# Reshaping a nanobody's interface with the DnaJ J domain

Our target is the J domain of the chaperone DnaJ from Lactobacillus delbrueckii subsp. bulgaricus.

Target sequence: DYYDVLGVSRDASDAEISKAYRKLAKKYHPDLNHEAGAEEKYKEVNEAYEVLHDPQKRQQYDQFG

Starting nanobody, numbered sequentially along the chain: EVQLVESGGGLVKPGGSLRLSCAASGFTLGTNPMAWFRQAPGKEREFVSAILPADATVYADSVKGRFTISRDNAKNSLYLQMNSLRAEDTAVYYCAARFLIRRGGRIGEYRVWGQGTLVTVSS

Predicted starting complex, target first:
Amino acid sequence: DYYDVLGVSRDASDAEISKAYRKLAKKYHPDLNHEAGAEEKYKEVNEAYEVLHDPQKRQQYDQFG
Amino acid sequence: EVQLVESGGGLVKPGGSLRLSCAASGFTLGTNPMAWFRQAPGKEREFVSAILPADATVYADSVKGRFTISRDNAKNSLYLQMNSLRAEDTAVYYCAARFLIRRGGRIGEYRVWGQGTLVTVSS
């Protein structure tokens, strides 16, 4: 679930989604974080943001998952 | 054609400042992760700073607090403001672009690189 990936509620505002994204993208950035699993987390975080920050993609996601 | 061109390098004394510019053509900066790297003589290229979606910025520990990355989408340009320069900042600085992850994709390599601009910090 993309909301779980970003650690925000399903009611989250665009500002809350952006804030959560910035925190996680910095934490898992591949040029700074070389721990096992970090690249996969970074991929998940970016996928969630691409859907949830776009109103149309978010509406479709909320409807169909 | 997709291209990045750096400028603004030069000779500066320790403690001084420089602002590097990176002009993009053939694509729009605003949605792509952008970064600065540097390579000192005899050393491996190292990460300096990146700007990400939602204007997230990251910095290598060695430059944090002294360097500021920014972009100006109207000018399709990336900048690196370098303050409190030290001799160890001497390097060729490179601008690079990484494409955004698409559905199911993974974070890719930096696909576009500039030619570099030399920064020399010396008395």

Every structure and outcome we discuss is a computer prediction, and none is a measurement.

## CDR3 and CDR2 at the rim

We begin with Arg102Asn, in the nanobody's CDR3, which is predicted to be neutral. The arginine only grazes the target's Glu50, and the asparagine finds no lasting partner. The starting design remains our reference, the best design so far, against which we judge each trial.

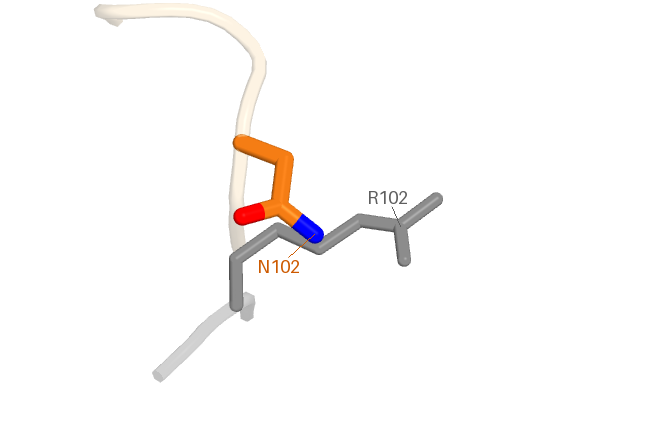
Arg102Asn is overlaid on the new pose, old side chain gray and new orange, with target residues, blue in these close-ups, too distant to appear. The close-ups each come from a single predicted structure, whose polar contacts are dashed; the text counts only contacts that most of the models share.

Next door, Arg103Tyr leaves computed binding about where it was. This arginine also just brushes the target's Glu50, and the tyrosine settles against nothing on the target, so little seems to be at stake.

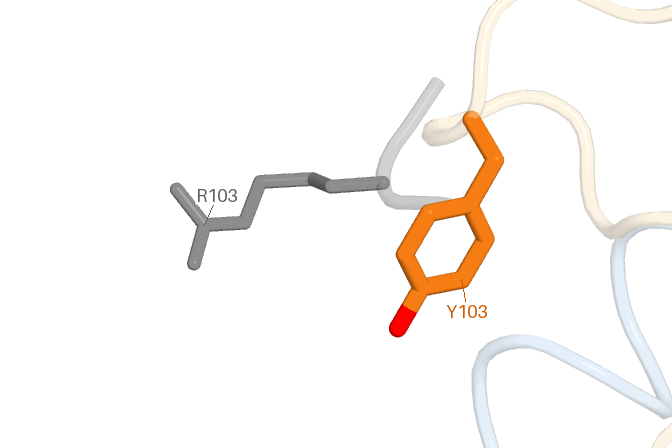
Arg103Tyr is overlaid on the new pose, with no target residue in range.

In CDR2, Thr57Tyr is expected to make little difference to affinity. Both side chains merely skim the target's Lys26, so the ring adds no real contact.

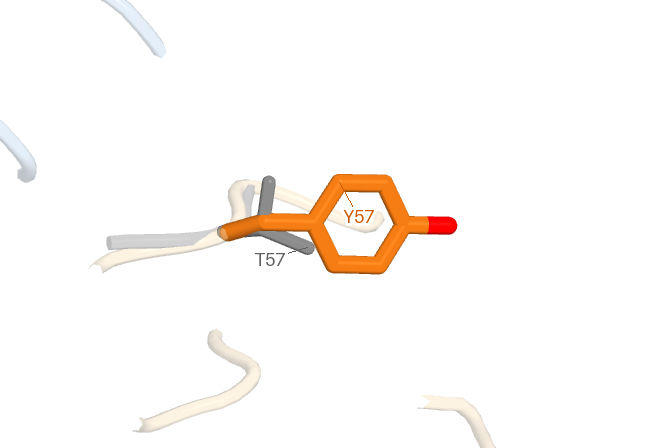
Thr57Tyr appears with no target residue close enough to draw.

## The His29 loop and its flanking helices

With Tyr110Ala, in CDR3, predicted affinity falls steeply. The tyrosine rests against Asp31 in the target's loop and hydrogen-bonds to it. Alanine has neither ring nor hydroxyl, which may be why the nanobody can no longer be placed reliably.

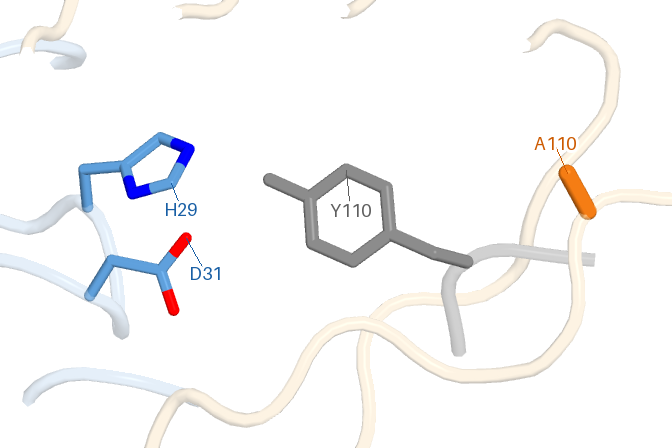
Tyr110Ala is shown with the target's His29 and Asp31.

Back in CDR2, Ala54Tyr is predicted to be deleterious. The alanine nestles among the target's helical residues Tyr21, Arg22 and Tyr49. With tyrosine, the binding geometry becomes uncertain, plausibly because a ring overfills a space suited to a methyl group.

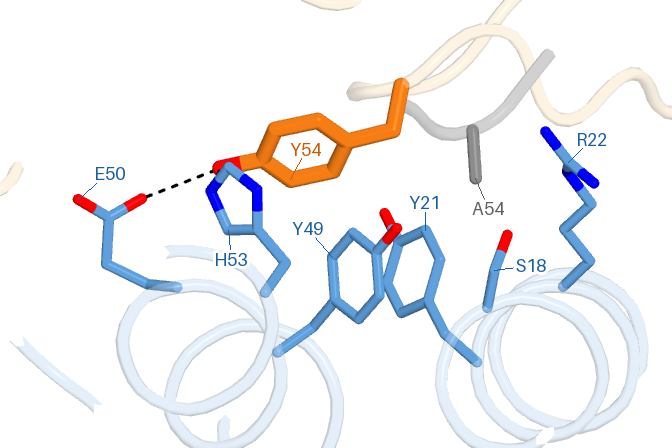
Ala54Tyr is shown with target residues including Tyr21, Arg22 and Tyr49.

Now take Val58Tyr, also in CDR2: computed binding goes far down. Valine lies against the target's Lys26, His29 and Leu32, where helix gives way to loop. The variant yields no trustworthy complex, suggesting that tyrosine is too bulky for this corner.

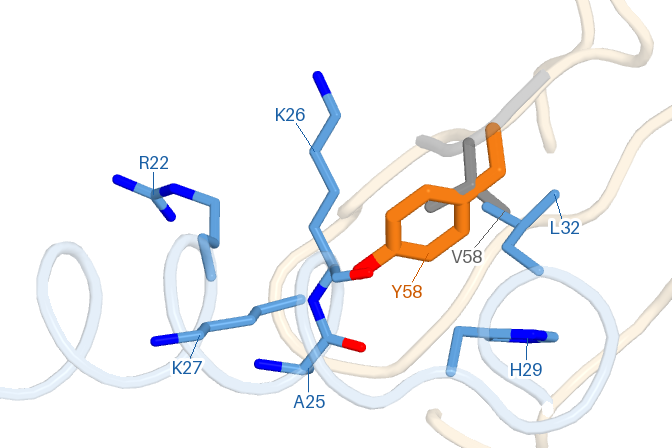
Val58Tyr appears among target residues including Lys26, His29 and Leu32.

Gly104Glu, in CDR3, leaves predicted affinity essentially unchanged. The glycine hardly reaches the target's Glu47, and the glutamate makes no persistent contact, so it can presumably keep clear of that like charge.

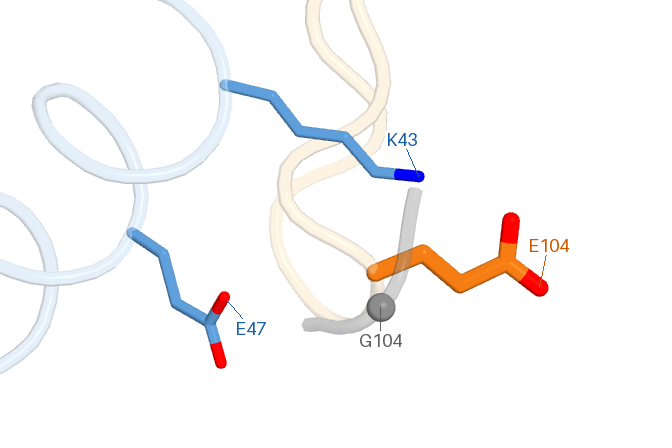
Gly104Glu is shown with the target's Lys43 and Glu47.

The CDR2 substitution Ala56Trp is expected to reduce affinity greatly. Alanine sits against the target's Arg22, whereas the tryptophan variant has no well-defined placement. A likely reading is that CDR2 runs too close to this helix to admit an indole ring.

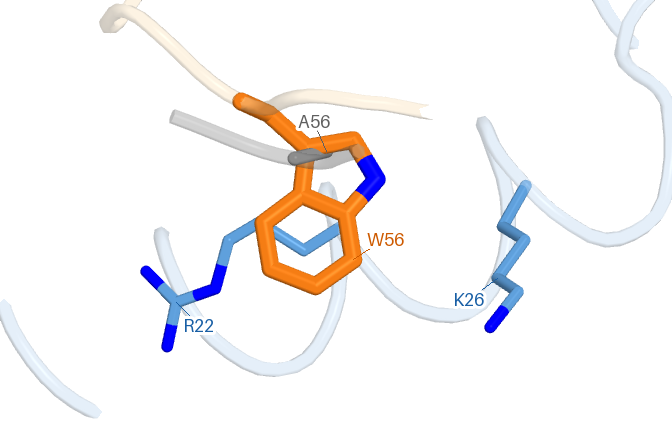
Ala56Trp appears beside the target's Arg22 and Lys26.

Leu52Phe, in the same CDR, is predicted to be strongly deleterious. Leucine fits against the target's Ala25 and His29, and with phenylalanine no dependable arrangement emerges. Both are hydrophobic, so shape probably matters here.

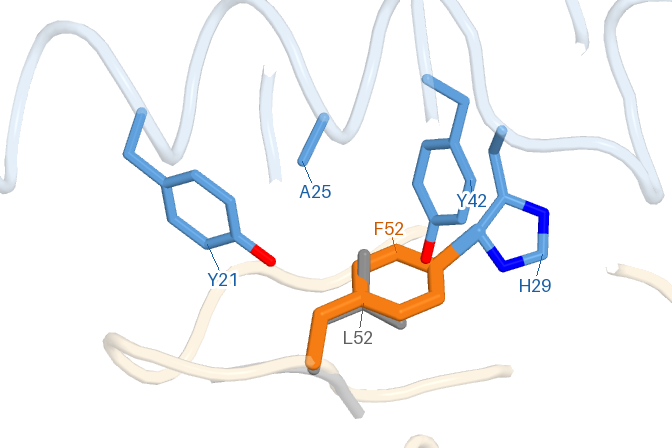
Leu52Phe is shown with the target's Tyr21, Ala25, His29 and Tyr42.

We return to CDR3 with Gly104Asn, and computed binding holds level. The glycine's faint touch on the target's Glu47 gives way to no stable contact, as it does with glutamate. Our reference is still the starting design.

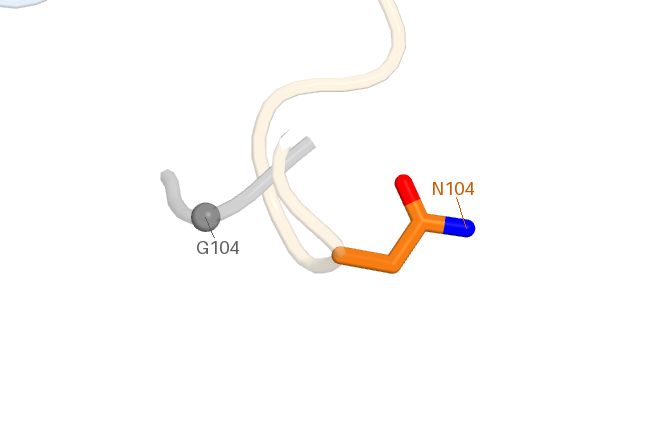
Gly104Asn is overlaid on the new pose, with no target residue in range.

## CDR1, CDR3 and the Tyr42 helix

With Pro33Glu, in CDR1, predicted affinity rises sharply. Proline has no consistent contact with the target, but glutamate leans on its His29 and hydrogen-bonds to both His29 and Tyr42. Linking loop and helix in this way apparently outweighs the like charge of the target's nearby Asp31.

The whole nanobody also shifts. Its Arg98 meets the target's Tyr42, Leu100 meets Asn46, and Arg102 forms a salt bridge with Glu47. In exchange, its Ile107 leaves Tyr42 and Tyr110 lets go of Asp31. The gain may therefore owe something to this rearrangement. We carry Pro33Glu forward in the new reference.

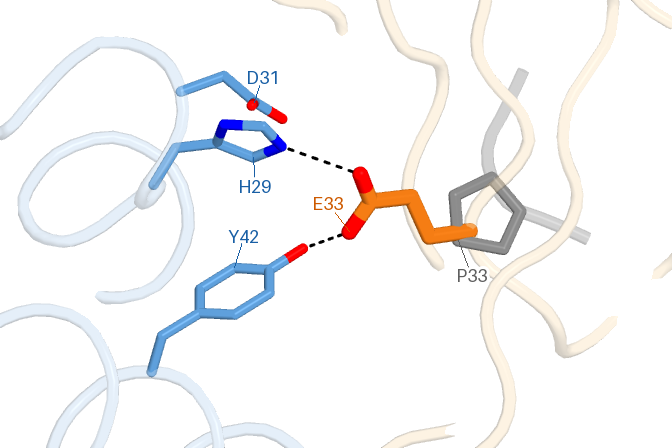
Pro33Glu is shown with the target's His29, Asp31 and Tyr42.

One position earlier, Asn32Tyr is expected to reduce affinity. Neither residue steadily engages the target, so direct contacts don't explain this. Elsewhere, the nanobody's Ile107 and Tyr110 recover contacts with their old partners, Arg98 leaves the target's Tyr42, and Arg102 and Ile107 lose Glu47. That partial reversal of the shift may be the cost.

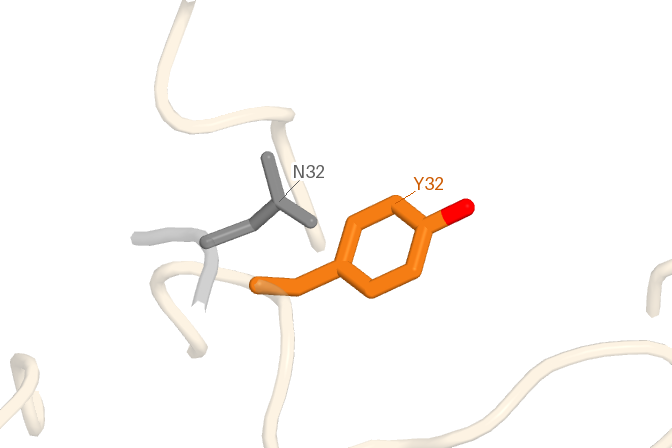
Asn32Tyr appears with no target residue close enough to draw.

For Glu109Met, in CDR3, computed binding goes up. The glutamate touches the target's Lys43 but also sits near the negative charge of Glu39. Methionine lies across Glu39, Tyr42 and Lys43, although the nanobody's Arg98 loses its contact with Tyr42. A flexible, uncharged chain probably relieves repulsion while covering more of the helix. Glu109Met joins Pro33Glu in the reference.

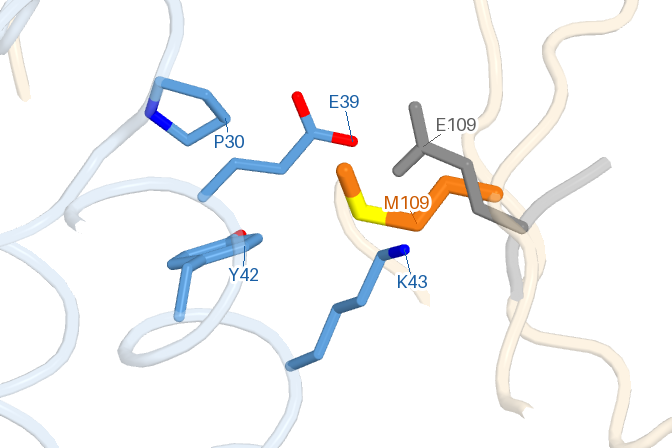
Glu109Met is shown with the target's Pro30, Glu39, Tyr42 and Lys43.

## CDR2 along the Arg22 helix

Val58Leu is predicted to be neutral. Leucine keeps valine's partners on the target, Lys26, His29 and Leu32, while contacts elsewhere are both gained and lost. The site seems to accept a slightly larger aliphatic chain, and the reference keeps valine.

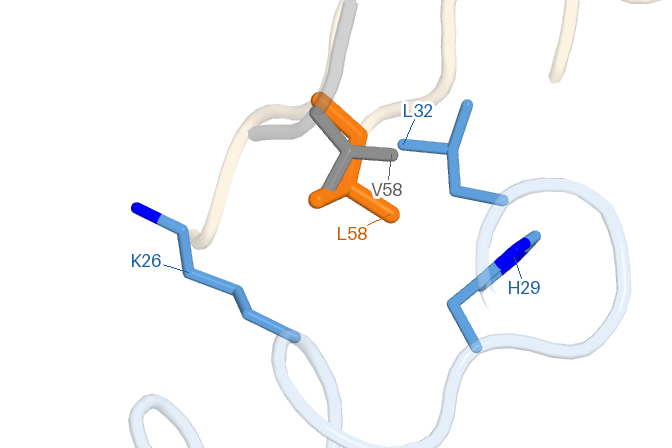
Val58Leu appears beside the target's Lys26, His29 and Leu32.

With Leu52Ala, predicted affinity falls a long way. In this reference, leucine contacts the target's Ala25, His29 and Tyr42, whereas alanine scarcely reaches Tyr21 and Tyr42. Some contacts form elsewhere, but the losses include the salt bridge from the nanobody's Arg102 to Glu47. Recalling phenylalanine, we can infer a space that needs filling with something of leucine's size and shape.

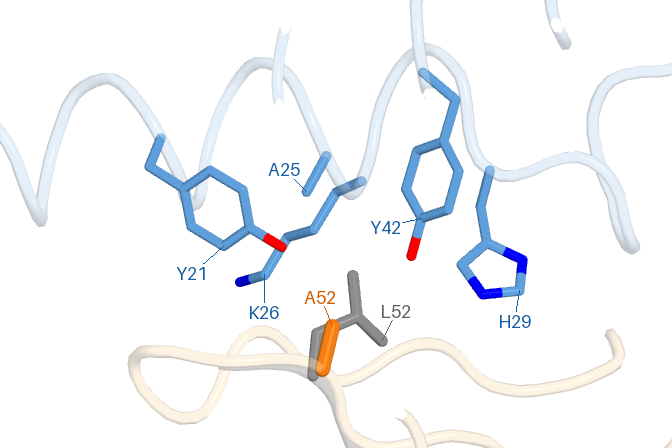
Leu52Ala is shown with target residues including Tyr21, Ala25, His29 and Tyr42.

Val58Glu sends computed binding down. Glutamate still lies against the target's Lys26 and Leu32, but it loses His29 and forms no salt bridge with the lysine. Taken with tyrosine and leucine, this suggests a preference for a medium-sized, nonpolar side chain.

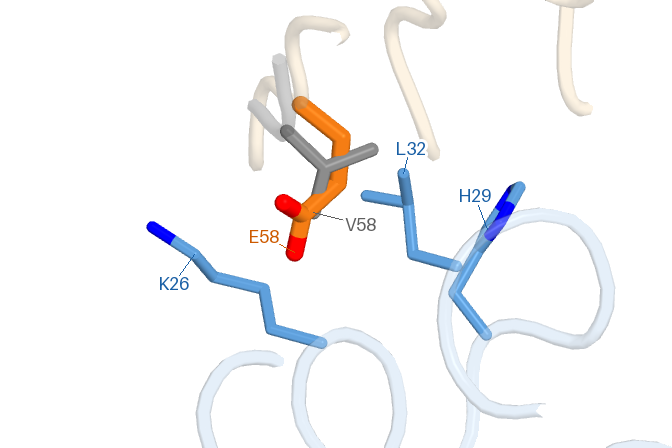
Val58Glu is shown with the target's Lys26, His29 and Leu32.

Ala54Gln is predicted to be deleterious. Alanine here touches the target's Tyr21 and Arg22. Glutamine reaches Ser18, Arg22 and Tyr49, with a hydrogen bond to Tyr49 and a backbone hydrogen bond to Arg22. Yet it gives up Tyr21, and the nanobody's Pro53 comes away from Tyr49. As with tyrosine, extra bulk may disturb a close fit, which the new hydrogen bonds apparently cannot repay.

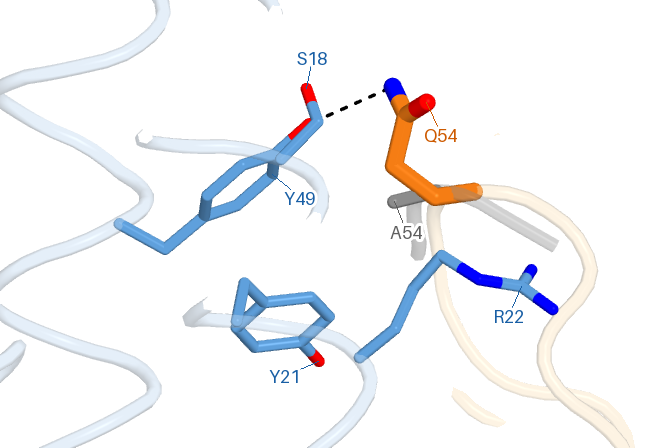
Ala54Gln appears with the target's Ser18, Tyr21, Arg22 and Tyr49.

## The interface as a whole

The best design overall carries Pro33Glu and Glu109Met. Its predicted affinity is far above that of the starting nanobody, and its interface is modelled with confidence.

Final sequence: EVQLVESGGGLVKPGGSLRLSCAASGFTLGTNEMAWFRQAPGKEREFVSAILPADATVYADSVKGRFTISRDNAKNSLYLQMNSLRAEDTAVYYCAARFLIRRGGRIGMYRVWGQGTLVTVSS

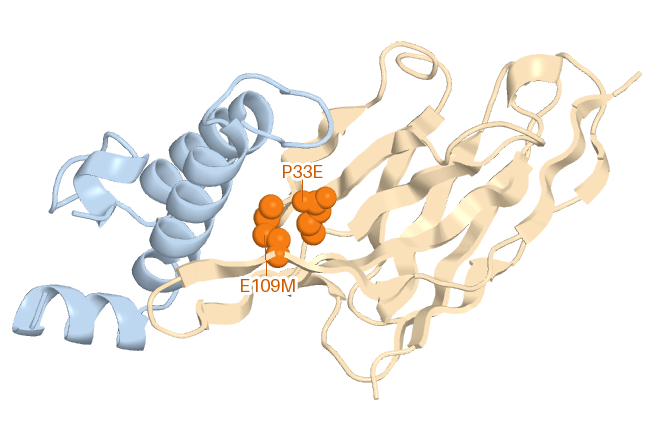
The final complex has the target in pale blue and the nanobody in pale orange, with the Pro33Glu and Glu109Met side chains as orange spheres.

So what does this target want from a binder? The predictions favor a glutamate at nanobody position 33, hydrogen-bonding to the target's His29 and Tyr42, and an uncharged, flexible methionine at 109, along Glu39, Tyr42 and Lys43. In CDR2 they favor leucine at 52, small alanines at 54 and 56, and valine or leucine at 58.

Around these, the nanobody's framework Phe47 covers the target's loop, its Arg98 and Arg111 form salt bridges with Asp31, and its Arg102 pairs with Glu47. No trial tests those contacts directly, since Arg102Asn comes before the shift. Tyr110 is prudent to keep, although the evidence for it also comes from the starting arrangement.

The predictions argue against aromatic bulk at 52, 54, 56 or 58, and against alanine at 52, glutamine at 54, a negative charge at 58 or 109, and tyrosine at 32. The substitutions tried at the rim, at 57 and 102 to 104, offer no computed gain in the starting design.